A nanobody against a DUF4440 domain-containing protein

The target is a DUF4440 domain-containing protein from Betaproteobacteria, with the sequence: MTPPAGRGGADLAAQLLALETALQSQAVRADSARLAALLADEFVEFGSSGNRWTRAATLADLPEEQFCQRSISQFQVRWLADDAAFVTYHCLRHASAALPAGASWRSSLWKWRDGRWQMAFHQGTPIPG

The starting nanobody is: QVQLQESGGGLVQPGGSLRLSCAASGFTISNYDMSWVRQAPGEGREWVSYIDRIFGTPYYARSVKGRFTIARDNVKNTLYLLMDSLKSDDTAVYYCARVDVDSPLKGIRVHWGQGTQVTVSS

Residues are numbered sequentially along each chain, not by an antibody scheme. Every verdict on binding comes from a computed assessment of a predicted structure, and nothing is measured.

At the start, the binder's CDR3 makes most of the contacts. Its Asp102 hydrogen-bonds to the target's Ser48–Trp53 segment, its Leu105 lies among target Leu23, Phe43 and Met119, and its Lys106 and Arg109 pair with target Asp61. Binder Ser35, Trp47, Tyr50 and Tyr59 meet the target's Ala97–Pro100 loop. Each design below is made from, and compared with, the best so far, called the baseline.

1. D102H, in CDR3, is predicted to diminish binding. The aspartate hydrogen-bonds to target Ser48, Ser49, Asn51 and Trp53, whereas histidine only rests against Trp53. A short carboxylate probably fits this cluster of hydrogen-bond donors better than a ring does. The starting design remains the baseline.

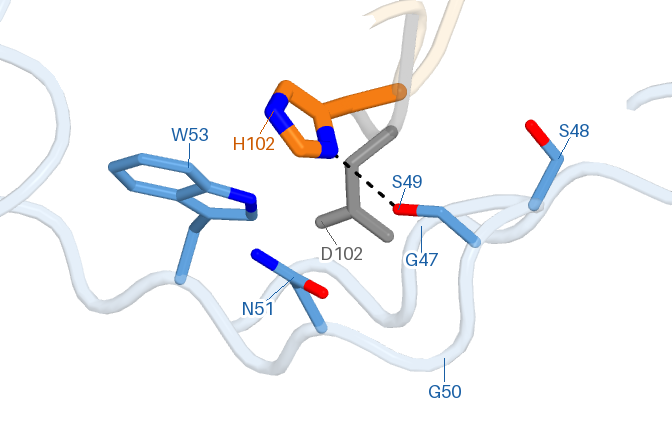
D102H, with the old side chain in gray, the new one in orange, and target residues including Ser48, Ser49, Asn51 and Trp53 in blue. Throughout, dashed lines are the polar contacts of just the one model drawn; the text goes by what most predictions agree on, which may be fewer bonds.

2. R53S, in CDR2, comes out ahead in the prediction. Arginine's hydrogen bonds to target Ser48 and Ser49 disappear, and serine makes no lasting contact. Elsewhere, binder Trp47 packs against target Ala97, and binder Arg109 gains a salt bridge to target Glu64. Removing a long side chain may let the rest of the interface settle. R53S is carried forward.

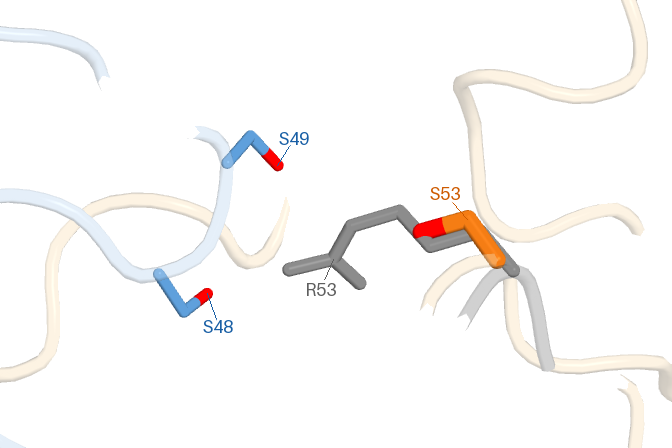
R53S beside target Ser48 and Ser49.

3. For S35N, in CDR1, the predicted effect is strongly negative. Serine hydrogen-bonds to the backbone of target Ala98. With asparagine the complex cannot be placed reliably, so its contacts are unknown, though the site may lack room for a larger polar group. Ser35 stays.

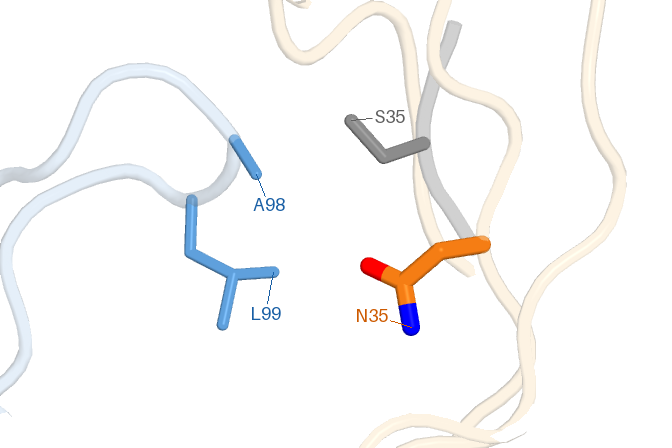
S35N near target Ala98 and Leu99.

4. Y50N in CDR2 and P104G in CDR3 together come out behind in the prediction. Asparagine, like tyrosine, touches target Leu99 and Pro100. Glycine keeps the backbone hydrogen bonds to target Arg70 and Arg106 but loses proline's packing against Glu45, Arg106 and Gly124. Binder Trp47 also loses its hold on target Ala97 and Ala98. Both edits remove nonpolar surface, so either could be responsible, and neither is kept.

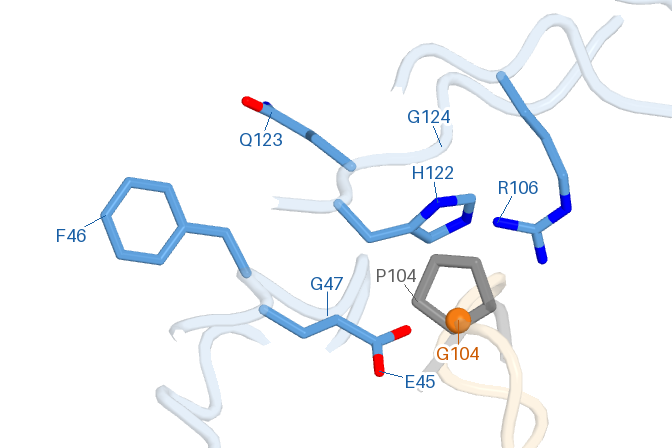
P104G among target Glu45, Arg106, His122 and Gly124.

5. Y50R is predicted to diminish binding greatly. Arginine still reaches target Leu99 and Pro100, but binder Trp47 stops packing against target Ala97, Ala98 and Leu99, a loss that new contacts from binder Val110 and Trp112 do not appear to offset. A flexible, charged chain seems a poor substitute for an aromatic ring beside this nonpolar loop. The baseline stands.

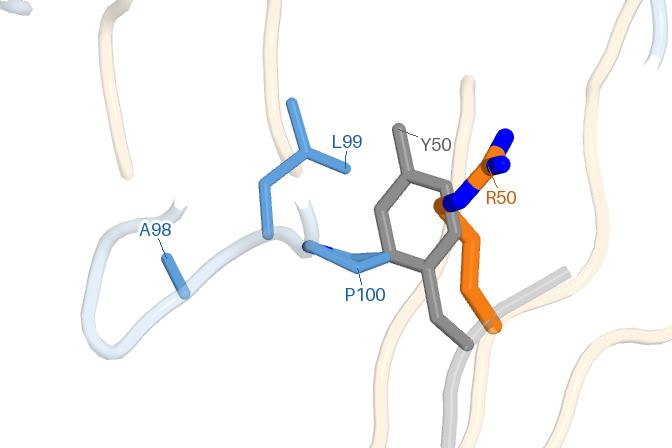
Y50R beside target Ala98, Leu99 and Pro100.

6. The CDR3 pair V101E and D102E falls far behind in the prediction. Where valine only grazes the target, Glu101 hydrogen-bonds to target Ser49 and Asn51. Glu102, however, trades the aspartate's whole network for salt bridges with target Arg70 and Arg93, and the binder loses some packing on the Ala97–Pro100 loop. New salt bridges need not repay the loss of a closely fitted network, although the two edits cannot be judged separately. Both are dropped.

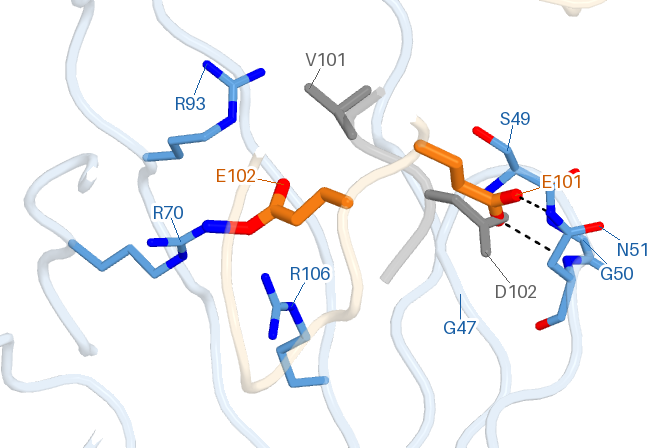
V101E and D102E with target Ser49, Asn51, Arg70 and Arg93.

7. V110T, in CDR3, has a negative predicted effect. Valine's contact with target Ala98 gives way to a hydrogen bond with target Gln66. The side chains are similar in shape, which suggests that nonpolar packing is worth more here than a bond from a hydroxyl that must first shed water. Val110 is retained.

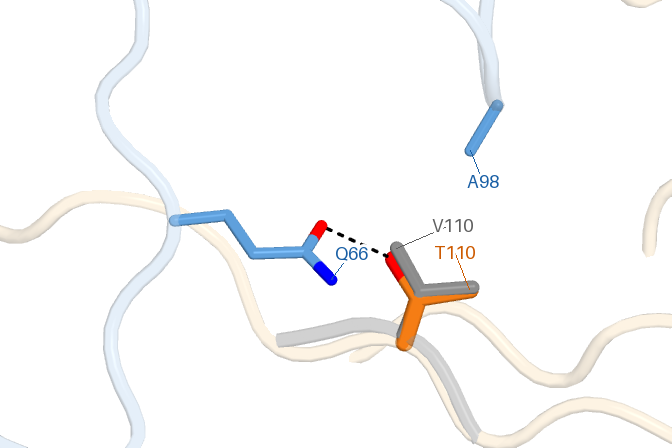
V110T with target Gln66 and Ala98.

8. With L105D, in CDR3, predicted binding diminishes sharply. Leucine fills a largely hydrophobic site lined by target Leu23, Phe43, Met119 and His122. Aspartate retains packing only with His122, loses backbone hydrogen bonds to target Glu45 and Arg70, and brings its negative charge close to that of Glu45. Lost packing and repulsion probably both contribute, and the edit is discarded.

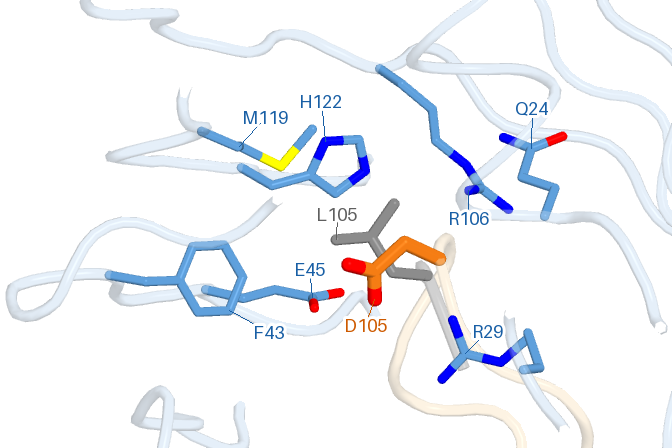
L105D among target Arg29, Phe43, Glu45, Met119 and His122.

9. L105K with I108M, both in CDR3, comes out far behind in the prediction. Lysine preserves much of leucine's packing and forms a salt bridge with target Glu45, but the backbone bonds to Glu45 and Arg70 go. Met108 keeps the backbone pairing with target Gln66 while its packing moves to Cys68 and Ser96. Together with L105D, this suggests that burying either charge at position 105 is costly, though I108M may share the blame. Neither edit is kept.

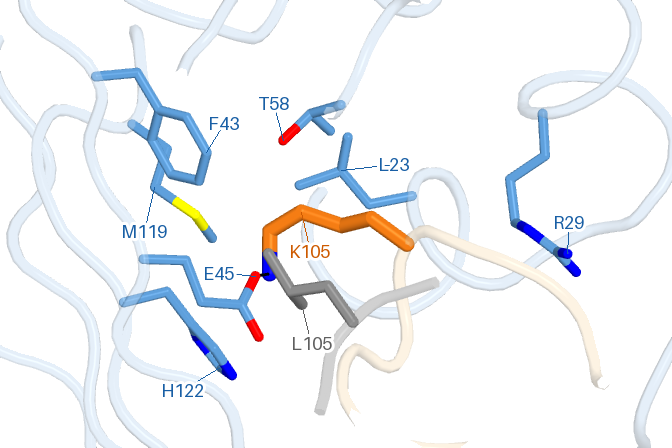
L105K among target Leu23, Phe43, Glu45, Met119 and His122.

10. P58L, in CDR2, is predicted to boost binding. Neither proline nor leucine holds a stable contact with the target, so the contacts do not explain the result. Relaxing proline's constraint on the backbone is one possibility. P58L joins R53S in the baseline.

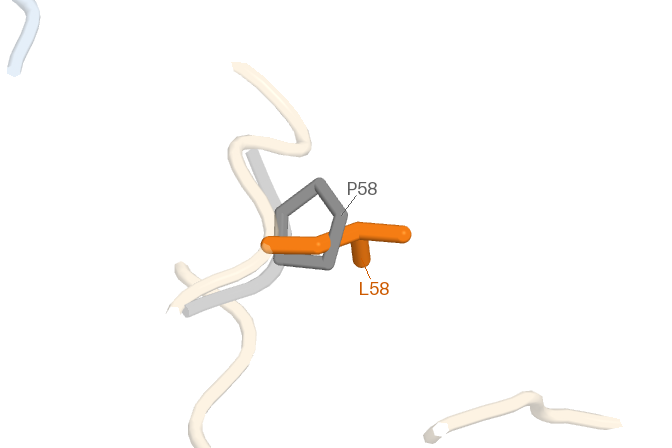
P58L, with no target residue near enough to be drawn.

11. For V101T with S103G, both in CDR3, the predicted effect is strongly positive. Threonine, like valine, only brushes target Leu99, and glycine gives up serine's hydrogen bond to target Glu45 and its packing against Trp53. Between them, binder Asp102 rearranges. It gains a side-chain bond to target Ser48 and a backbone bond to Trp53, while losing its own backbone's bonds to Ser48 and a bond to the Ser49 side chain. The benefit may lie in a better loop conformation, but neither edit can be credited alone. Both enter the baseline.

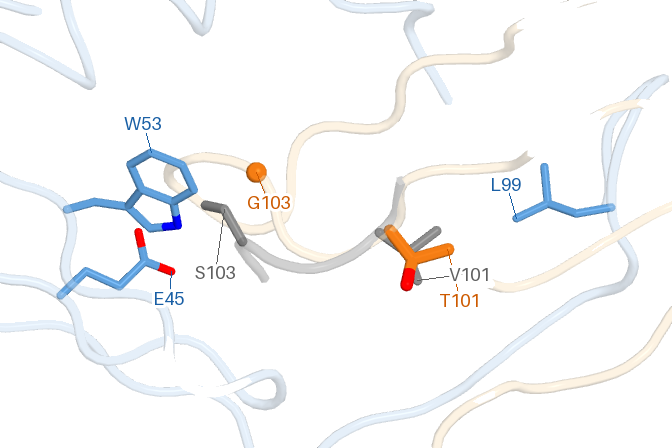
V101T and S103G near target Glu45, Trp53 and Leu99.

12. G103V comes out behind in the prediction. Valine, like glycine, scarcely meets target Glu45. Next door, binder Asp102 loses its new bonds to target Ser48 and Trp53 while recovering the one to Ser49, and binder Pro104 leaves target Asp61. A branched side chain plausibly restricts a turn that glycine allows. Gly103 stays.

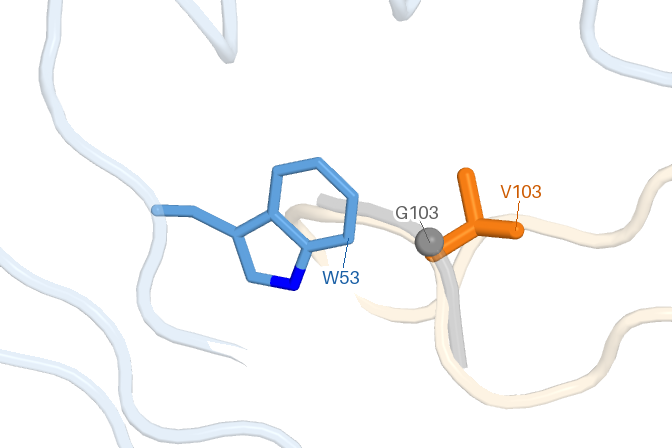
G103V near target Trp53.

13. Y50M is predicted to diminish binding. Methionine keeps tyrosine's contact with target Pro100 but not with Leu99, and binder Val37 parts from target Ala98. Hydrophobicity alone seems insufficient here without the broad face of a ring. The baseline is unchanged.

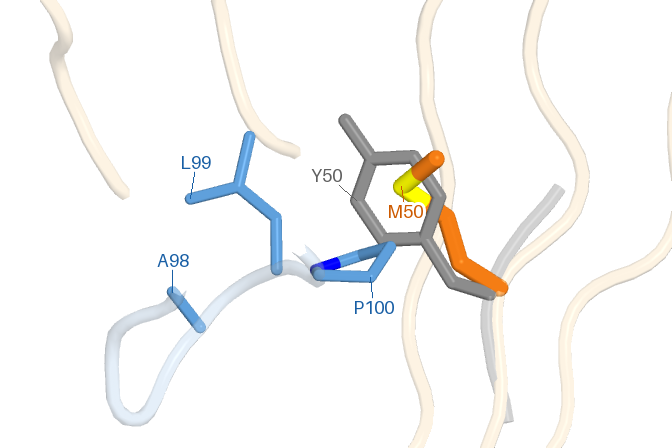
Y50M beside target Ala98, Leu99 and Pro100.

14. Combining Y50R and Y59H in CDR2 has a large negative predicted effect. Arginine touches target Pro100 but misses Leu99, and histidine loses the contact that Tyr59 makes with Pro100. Binder Phe55 also comes away from target Pro126 and Ile127. The cover over these nonpolar loops appears to loosen, though this design alone cannot divide the cost between the edits. Both are dropped.

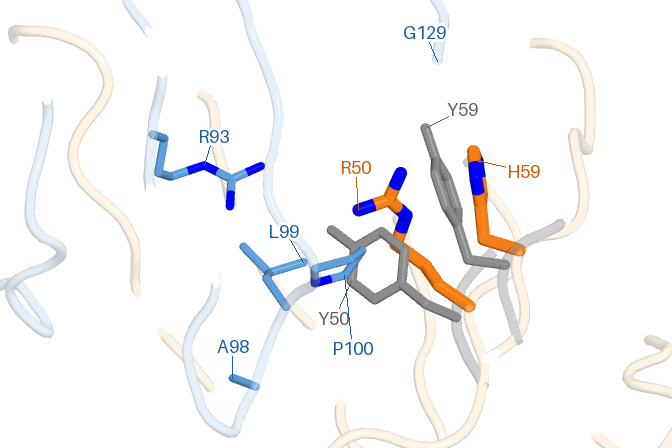
Y50R and Y59H with target Arg93, Ala98, Leu99, Pro100 and Gly129.

15. Y50R alone, on the present baseline, lands far behind in the prediction. Contact with target Leu99 is again lost, as are those of binder Val37, Trp47 and Phe55 with target Ala98, Ala97 and Pro126, respectively. Arginine is thus enough for a large predicted loss, probably by unsettling the surrounding packing, and the effect of Y59H remains unresolved. Tyr50 is retained.

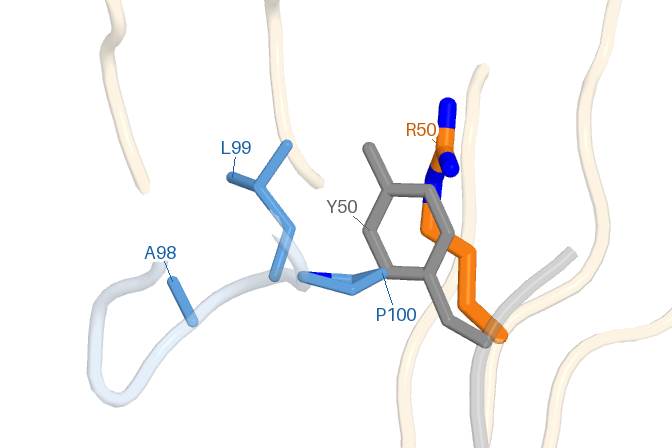
Y50R with target Ala98, Leu99 and Pro100.

16. The predicted effect of D102L is negative. Leucine abandons the aspartate's hydrogen bonds with target Ser48, Ser49, Asn51 and Trp53 and lies against Glu65, while binder Pro104 shifts its packing. Leucine is close to aspartate in shape but its side chain cannot accept hydrogen bonds, which points to the carboxylate as the useful feature. The edit is not kept.

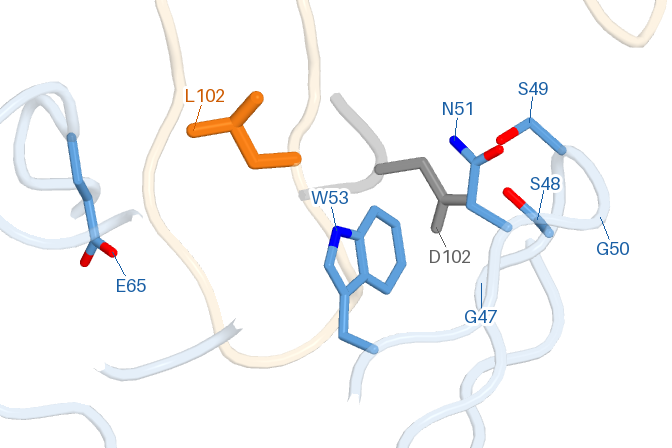
D102L with target Ser48, Ser49, Asn51, Trp53 and Glu65.

The best design carries R53S, P58L, V101T and S103G. It comes out far ahead of the start in the prediction, and its interface is modelled with confidence. Its sequence is: QVQLQESGGGLVQPGGSLRLSCAASGFTISNYDMSWVRQAPGEGREWVSYIDSIFGTLYYARSVKGRFTIARDNVKNTLYLLMDSLKSDDTAVYYCARVDTDGPLKGIRVHWGQGTQVTVSS

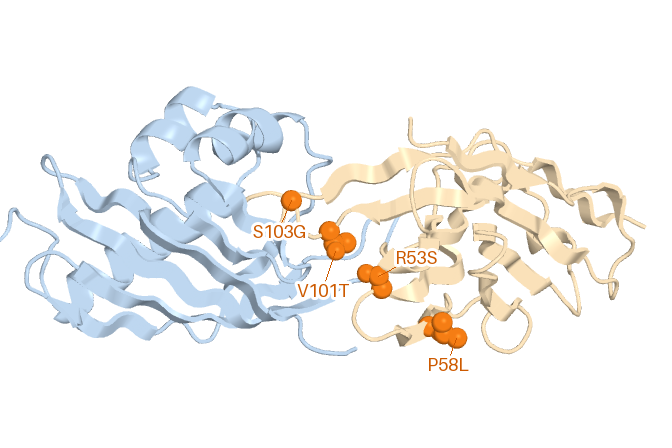
The whole final complex, with the target in pale blue, the binder in pale orange, and the side chains that differ from the start as orange spheres.

The predictions favor a binder that matches three parts of this target. The polar Ser48–Trp53 segment is best served by a short carboxylate, binder Asp102. The site beside target His122 suits an uncharged, hydrophobic residue, binder Leu105, which in the final model also touches target Thr58 and Leu62. The target's Ala97–Pro100 loop favors an aromatic ring at binder position 50, a small hydrogen-bonding side chain at 35 and a nonpolar one at 110, with binder Trp47 and Tyr59 packing alongside.

Around these anchors, the predictions favor serine at binder position 53, leucine at 58, and threonine at 101 together with glycine at 103, all of which touch the target little if at all. They disfavor charge at 50 or 105, extra bulk at 35 or 103, and the replacements tried for Asp102, even where the exchange offers a new salt bridge.